The target is UPF0102 protein GT348_03715 from Acetobacteraceae.

Target sequence: MAYKAGLEAEKDVILFLEKLGYKLLAHRYRTILGEIDLLVANDEWLLAIEVKHRRSLYEGAYALSKKQARRLLAAFDYIIQLKPEWLRPNIRFDVIITDWSGQIEHIKDAIRLS

Starting binder sequence: SELELIKFLLSAARDARKIAKAKGKEALFEELNDKLYYIFQGFVAEQDEETDEVSPEDEEKLVKKVTKALKDFKKAIQ

Structure prediction before any mutation:
């Protein structure tokens, strides 16, 4: 099985999301509070995506710390203030995990306060 | 707390952006934004990810660096 770099993993996730009908708005969008890996949208949803790249999908560590999740959620809210044209009726912050074999797991609403 | 520091940073950034936009000098805001990003990332690198408490020393360092960057921005945009 071929090892794949994190940047190439992010490109695979972009293609996956585009095949599902999402448009890429930004890749590695930097804010004061941190960088968001992907911002994508369709007519109904604006998604922020954290991409995790691991040896296999069954490795246990996909969790962000509570503080990092808070920073990313604050960054996402700030982006919406800067780019109101990106807003959609529904917004969510997901995690997408890729492995070295190219398998993808999409964890919807993975980054939330509570 | 770190949340209070985040609110401080975002409030400062919003105010600076408003001024820069009103004066047609958004490039100066983008320079400030970049400086604030690196300042905050340096702060983050030294925090304990398991607690929300921020040492008074780390808080003081962050506030001083942000205040300096804001002063420089205000001077440049006059």
């Amino acid at each position: 099985m071929a090892y794949k770099a994190g940047l190439e993993a992010e490109k695979d996730v972009i293609l996956f999301l585009e095949k599902l009908g999402y448009k890429l708005l930004a890749h590695r969008y930097r804010t004061i509070l941190g960088e968001i890996d992907l911002l994508v949208a369709n007519d109904e949803w604006l998604l922020a995506i954290e991409v995790k790249h691991r040896r296999s999908l069954y490795e246990g560590a996909y969790a962000l710390s509570k503080k990092q999740a808070r920073r990313l959620l604050a960054a996402f809210d700030y982006i919406i203030q800067l780019k109101p044209e990106w807003l959609r009726p529904n917004i969510r912050f997901d995690v997408i995990i890729t492995d070295w074999s190219g398998q993808i797991e999409h964890i919807k609403d993975a980054i939330r306060l509570s | 707390s770190e949340l209070e520091l985040i609110k401080f940073l975002l409030s400062a950034a919003r105010d600076a952006r408003k001024i820069a936009k009103a004066k047609g000098k958004e490039a100066l805001f983008e320079e400030l934004n970049d400086k604030l990003y690196y300042i905050f990332q340096g702060f983050v690198a030294e925090q304990d990810e398991e607690t929300d408490e921020v040492s008074p020393e780390d808080e003081e360092k962050l506030v001083k660096k942000v205040t300096k960057a804001l002063k420089d921005f205000k001077k440049a945009i006059q």

All structures and changes in binding described here come from a computational model that evaluates predicted interfaces, and none is measured.

## Variant 1: Y37D and Q47D

Substituting Y37D and Q47D into the starting design, the first baseline, is predicted to impair binding severely. Y37, on the binder's second helix, rests against target R30, I32 and G34, while the loop residue Q47 only grazes target K67 and R71. The variant cannot be placed reliably on the target. Replacing a broad ring with a short, charged side chain may remove useful packing, although the two substitutions cannot be separated. Neither is kept.

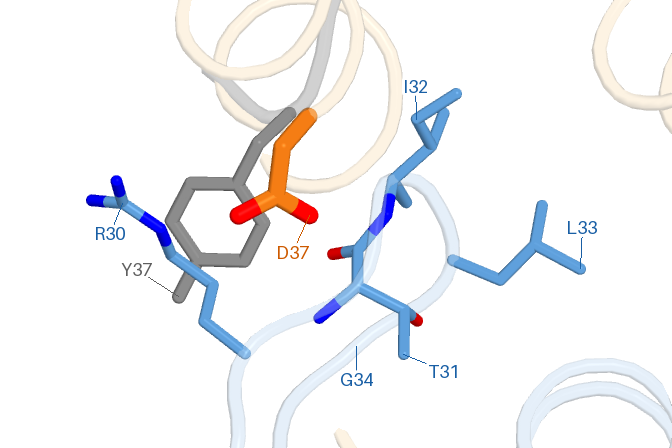
Y37D overlaid on the baseline pose near target R30, I32 and G34, with the old side chain gray, the new one orange and target residues blue. Throughout, dashed lines are the polar contacts of just the one model drawn; the text counts only contacts that most of the models share.

## Variant 2: E2D, I6V, Y37P and F40Y

Together, E2D, I6V, Y37P and F40Y are predicted to destabilize the complex greatly. In the baseline, binder E2 forms salt bridges with target K67 and R71, and binder I6 and F40 contact target L33. No dependable pose emerges to show what replaces these interactions. Proline lacks the backbone hydrogen donor that a helix needs, making Y37P a plausible cause among the four. The baseline stands.

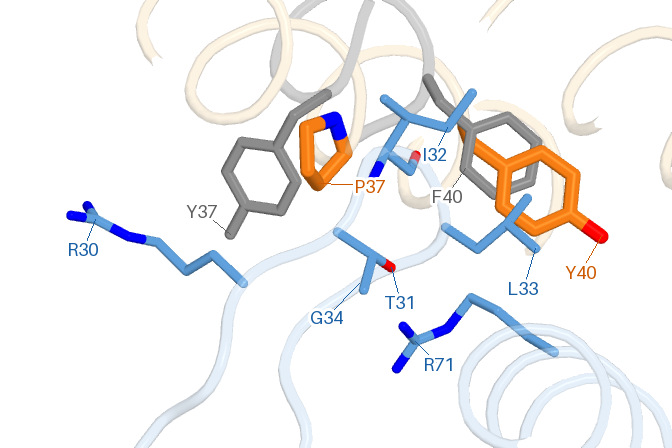
Y37P and F40Y beside target residues R30 to G34 and R71.

## Variant 3: A13I and T51Q

With A13I and T51Q, predicted binding is essentially unchanged. On the binder's first helix, isoleucine reaches target I32 and Y78, which A13 only brushes, yet the added packing brings no evident benefit. Binder Q51 retains the backbone hydrogen bond that T51 makes to target K67, as suits an interaction that needs no particular side chain. The pair is not adopted.

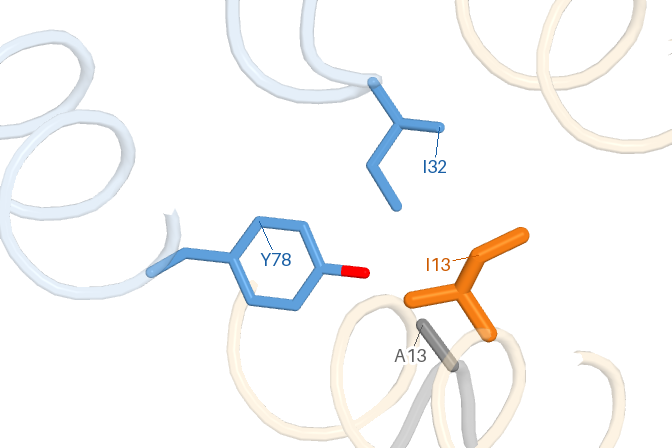
A13I next to target I32 and Y78.

## Variant 4: I6E and R17H

The variant carrying I6E and R17H, both on the first helix, is predicted to bind better. Binder I6 lies against target L33. Glutamate preserves that contact, adds packing on target R71 and forms a salt bridge with target R70. This position borders both a hydrophobic loop and a basic helix, so a short carbon chain ending in a negative charge seems well matched to it. Binder H17 contacts target L82, as R17 did.

Elsewhere, binder A13 settles against target I32 and Y78, binder N33 gains a hydrogen bond to the backbone of target R30, and binder E49 loses its salt bridge with target R71. The new charge pairing is a likely source of the gain, but I6E is not tested alone. Both substitutions enter the baseline.

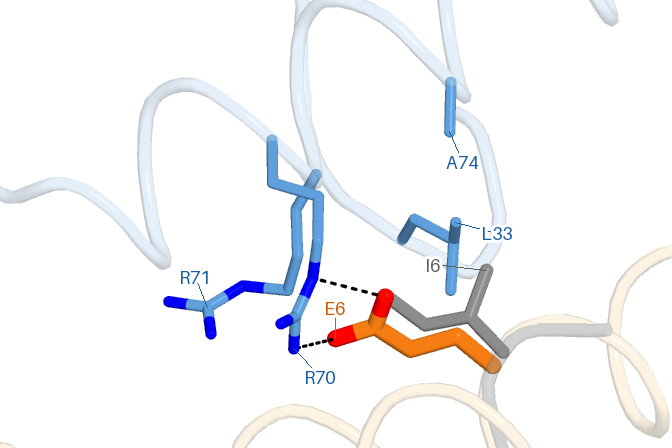
I6E among target L33, R70, R71 and A74.

## Variant 5: N33E, D34E, Y37R and V44A

Four substitutions on the second helix, N33E, D34E, Y37R and V44A, are predicted to boost binding. Binder position 33 trades its hydrogen bond to the target R30 backbone for one to target Y78, and the longer glutamate also packs on target I32 and Y78. Binder R37 lays its long side chain along target R30, T31 and I32, despite the like charge of R30.

Some interactions are given up. E34 lacks the salt bridge that D34 made with target R30, and A44 scarcely reaches target R71, on which V44 rested. Binder Y38 also leaves target R30, and binder A13 leaves target I32. Meanwhile, binder L10, R14 and F29 gain packing on target A74, Q81 and L82, respectively. A closer fit along that target helix may outweigh the losses, though no single substitution can be credited. All four are carried forward.

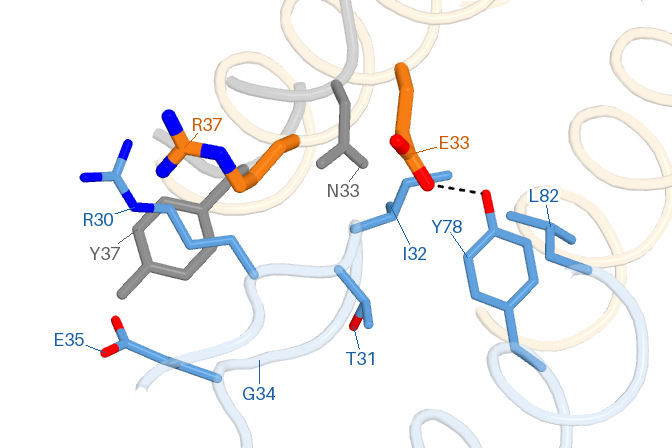
Y37R and N33E with target R30, T31, I32, Y78 and L82.

## Variant 6: L3A and L9I

L3A and L9I are predicted to diminish binding sharply. On the first helix, binder L3 packs against target R70 and binder L9 against target I32. Alanine shortens the former, and isoleucine moves a branch closer to the backbone in the latter. The modelled arrangement is too uncertain to reveal whether either contact is lost, so the result has no clear structural explanation. The baseline is retained.

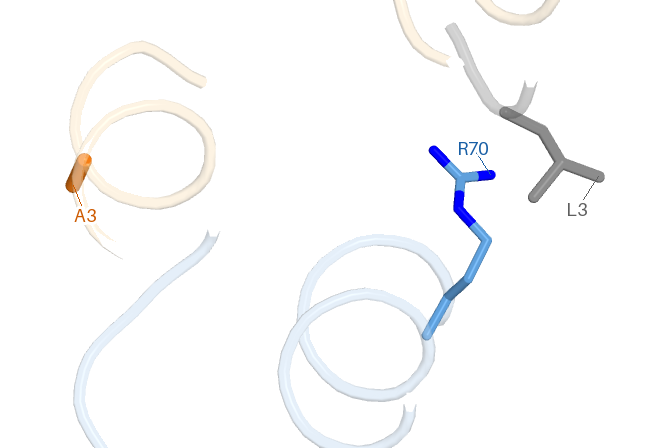
L3A superimposed on the baseline pose beside target R70.

## Variant 7: D15N and E60A

No appreciable change in binding is predicted for D15N and E60A. These positions, on the binder's first and third helices, make no persistent contact with the target before or after substitution. Removing negative charge away from the interface appears to matter little, and neither change is kept.

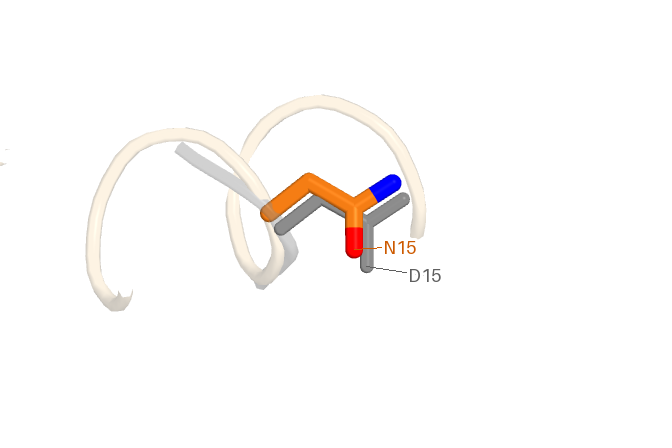
D15N, with no target residue close enough to be drawn.

## Variant 8: E2V and H17R

Combining E2V with H17R is predicted to make the design bind much worse. Binder E2 packs on target K67 and pairs its charge with target K67 and R71, whereas the uncharged valine makes only glancing contact with this basic patch. Binder R17 still meets target L82, but binder R14, F29 and E33 lose packing on target Q81, L82 and Y78, respectively.

The missing salt bridges are the most direct explanation. However, the lost packing lies near position 17, so the return to arginine may also contribute. The baseline keeps E2 and H17.

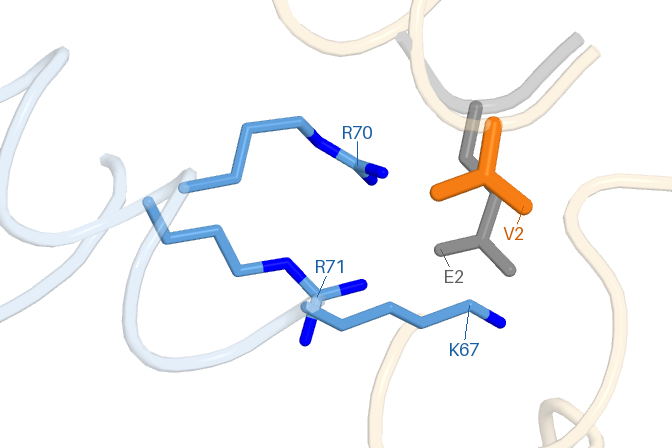
E2V facing target K67, R70 and R71.

## Variant 9: L3I, L10I, F29R and L36F

A large drop in binding is predicted for L3I, L10I, F29R and L36F. All four binder positions supply packing in the baseline: L3 on target R70, L10 on target L33, A74 and Y78, F29 on target L82, and L36 on target I32. The variant has no well-defined pose. Altered side-chain shapes, or a charge beside target L82, could disrupt this largely nonpolar fit. The set is discarded.

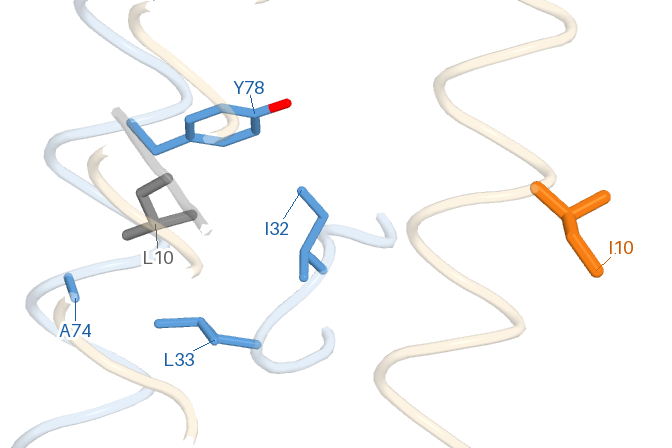
L10I laid over the baseline pose among target I32, L33, A74 and Y78.

## Variant 10: L3A, L9I, A13G and E26M

The combination of L3A, L9I, A13G and E26M is predicted to bind about as well as the baseline. Binder A3 still contacts target R70, and binder I9 still contacts target I32. G13 largely gives up the packing of A13 on target Y78, binder F40 loses contact with target I32, and binder position 26 stays clear of the interface.

L3A and L9I are therefore tolerated here, in contrast to variant 6. Glycine might make room for the isoleucine one helical turn away, but the contacts do not establish this. The baseline is unchanged.

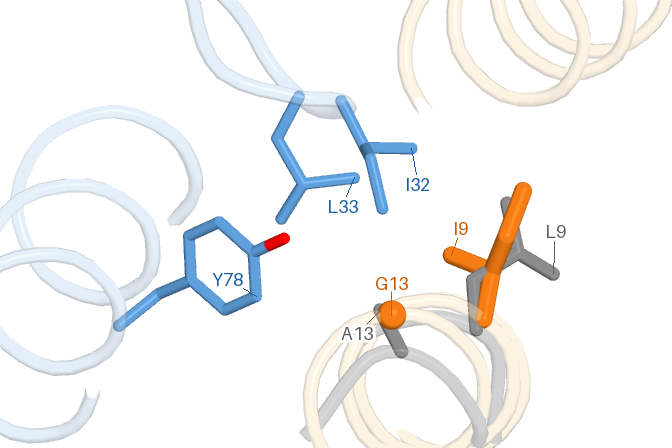
L9I and A13G near target I32, L33 and Y78.

## Variant 11: D15N and E50D

D15N paired with E50D leaves the predicted stability of the complex much the same. Neither binder position engages the target consistently in either form. E50 lies among loop residues that do bind in the model, but shortening it preserves its charge and removes no contact. These substitutions are not carried forward.

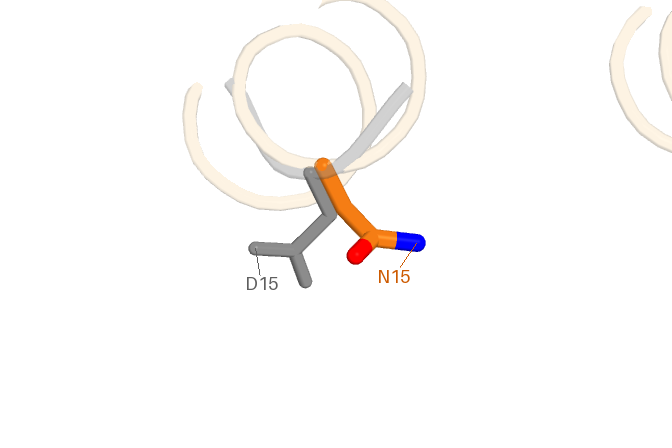
D15N, shown without any target residue because none is near enough.

## Variant 12: F29M and D48Y

F29M and D48Y are predicted to destabilize the complex substantially. Binder F29 rests on target L82, and binder D48 makes a backbone hydrogen bond to target K67. No trustworthy placement is found for the variant. Methionine may pack less well than the rigid ring, or tyrosine may disturb the loop and remove a helpful charge near the basic patch. The baseline remains in place.

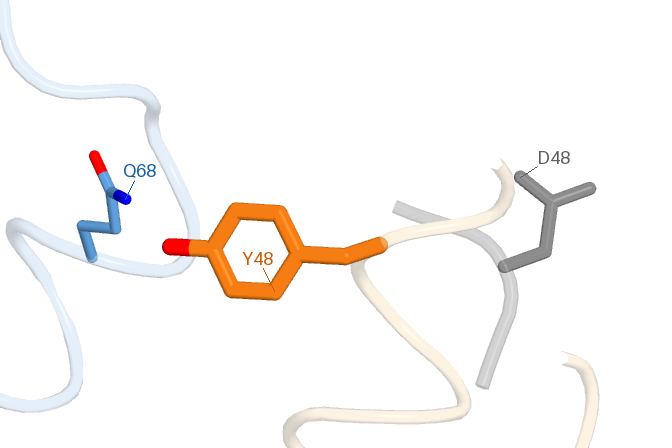
D48Y mapped onto the baseline pose near target Q68.

## Variant 13: E6M, L10K, H17K and E33V

Introducing E6M, L10K, H17K and E33V is predicted to impair binding heavily. Methionine cannot make the salt bridges of binder E6 with target R70 and R71, and valine cannot reproduce the hydrogen bond of binder E33 to target Y78. The lysines bring charge to the nonpolar contacts of binder L10 with target L33, A74 and Y78, and of binder H17 with target L82. Any of these could be costly, but the pose is unresolved. None is adopted.

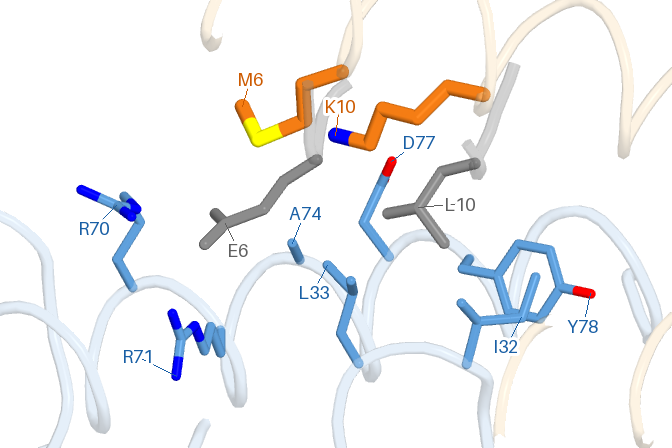
L10K and E6M overlaid on the baseline pose near target L33, R70, R71, A74 and Y78.

## Variant 14: L10I, R14D, L36N and R37T

The design with L10I, R14D, L36N and R37T is predicted to bind far worse. Binder R14 reaches target Y78 and Q81, and binder R37 extends along target R30 to I32, distances that shorter side chains may not span. L36N puts a polar amide against target I32, while L10I reshapes the contact with target L33, A74 and Y78. Lost packing is a reasonable inference, although there is no reliable pose to confirm it. The baseline holds.

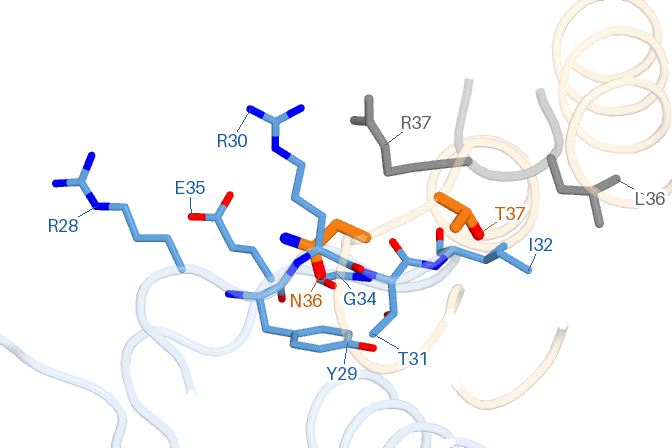
R37T and L36N placed on the baseline pose alongside target R30, T31 and I32.

## Variant 15: L28A, E33N, R37Y and E53D

Binding is predicted to diminish greatly with L28A, E33N, R37Y and E53D. Binder L28 and E53 have no lasting target contact. The other substitutions restore starting residues in place of binder E33, which engages target I32 and Y78, and binder R37, which lies along target R30 to I32. The variant's placement is uncertain. The result is consistent with a preference for E33 and R37 in this background, though L28A might instead weaken the binder's own fold. The variant is set aside.

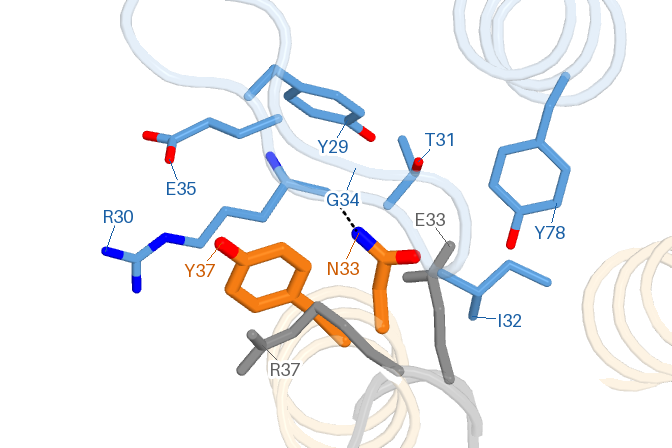
R37Y and E33N with target R30, T31, I32 and Y78.

## Variant 16: L3A and A12V

L3A and A12V have little effect on predicted binding. Binder A3 maintains contact with target R70, again suggesting that leucine is dispensable there, and binder position 12 remains outside the interface. Binder E6 loses its packing on target R71 and binder E49 its hydrogen bond to target S65, with no apparent net cost. The baseline is kept.

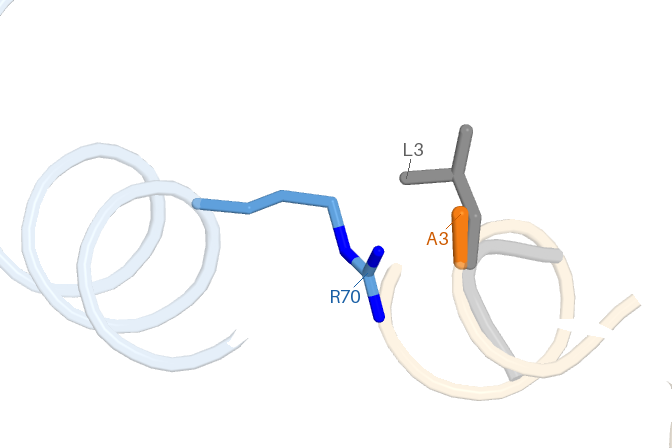
L3A adjacent to target R70.

## Variant 17: L3A, K7Q, L9V and F40Y

Finally, L3A, K7Q, L9V and F40Y are predicted to impair binding markedly, and the model cannot settle on a pose. L3A is tolerated in variants 10 and 16, and binder K7 has no regular target contact, which directs suspicion to the other two. L9V shortens a side chain that packs on target I32, and F40Y adds a hydroxyl to a ring lying against target I32, L33 and R71. Neither is isolated, and the baseline is retained.

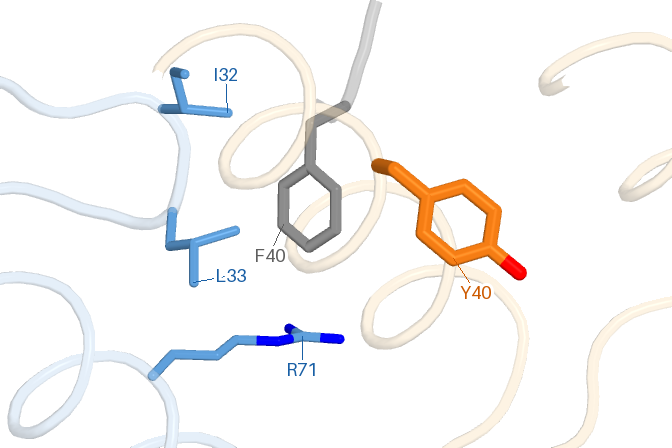
F40Y superimposed on the baseline pose among target I32, L33 and R71.

## The final design and the target's preferences

The best design overall is variant 5, which carries I6E, R17H, N33E, D34E, Y37R and V44A. Its interface is modelled with confidence, and it is predicted to bind better than the starting design.

Final binder sequence: SELELEKFLLSAARDAHKIAKAKGKEALFEELEEKLRYIFQGFAAEQDEETDEVSPEDEEKLVKKVTKALKDFKKAIQ

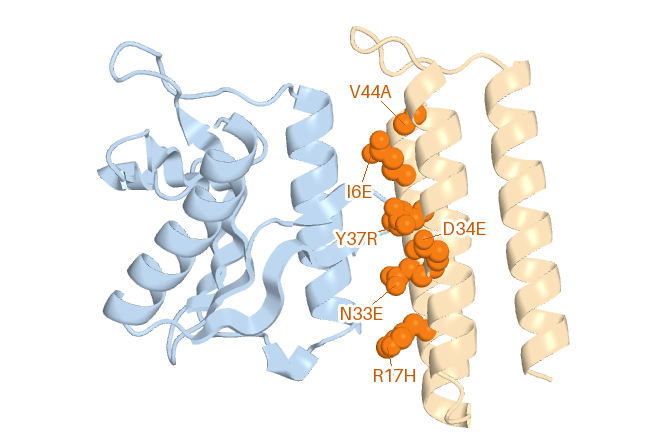
The final complex, with the target pale blue, the binder pale orange and the side chains that differ from the start as orange spheres.

The predictions favor acidic side chains facing target K67, R70 and R71, supplied by binder E2, E6 and D52, with backbone hydrogen bonds to K67 from binder positions 48 and 51. They also favor nonpolar packing around target I32 and L33, provided by binder L9, L10, L36 and F40. Along the target's Y78 to L82 stretch, the preferred design presents R14, H17 and F29 for packing, and a glutamate at position 33 that can hydrogen-bond to Y78. A long side chain at binder position 37 covers target R30 to I32, even when it is positively charged.

The predictions disfavor combinations that remove the acidic partners, put charged or polar groups into the nonpolar contacts, or place a short residue or proline at position 37. Even conservative changes at binder positions 9, 10 and 40 warrant caution, whereas added bulk at position 13 and changes away from the interface offer no predicted gain. Because every variant combines substitutions, these preferences are better supported for groups of residues than for any one position.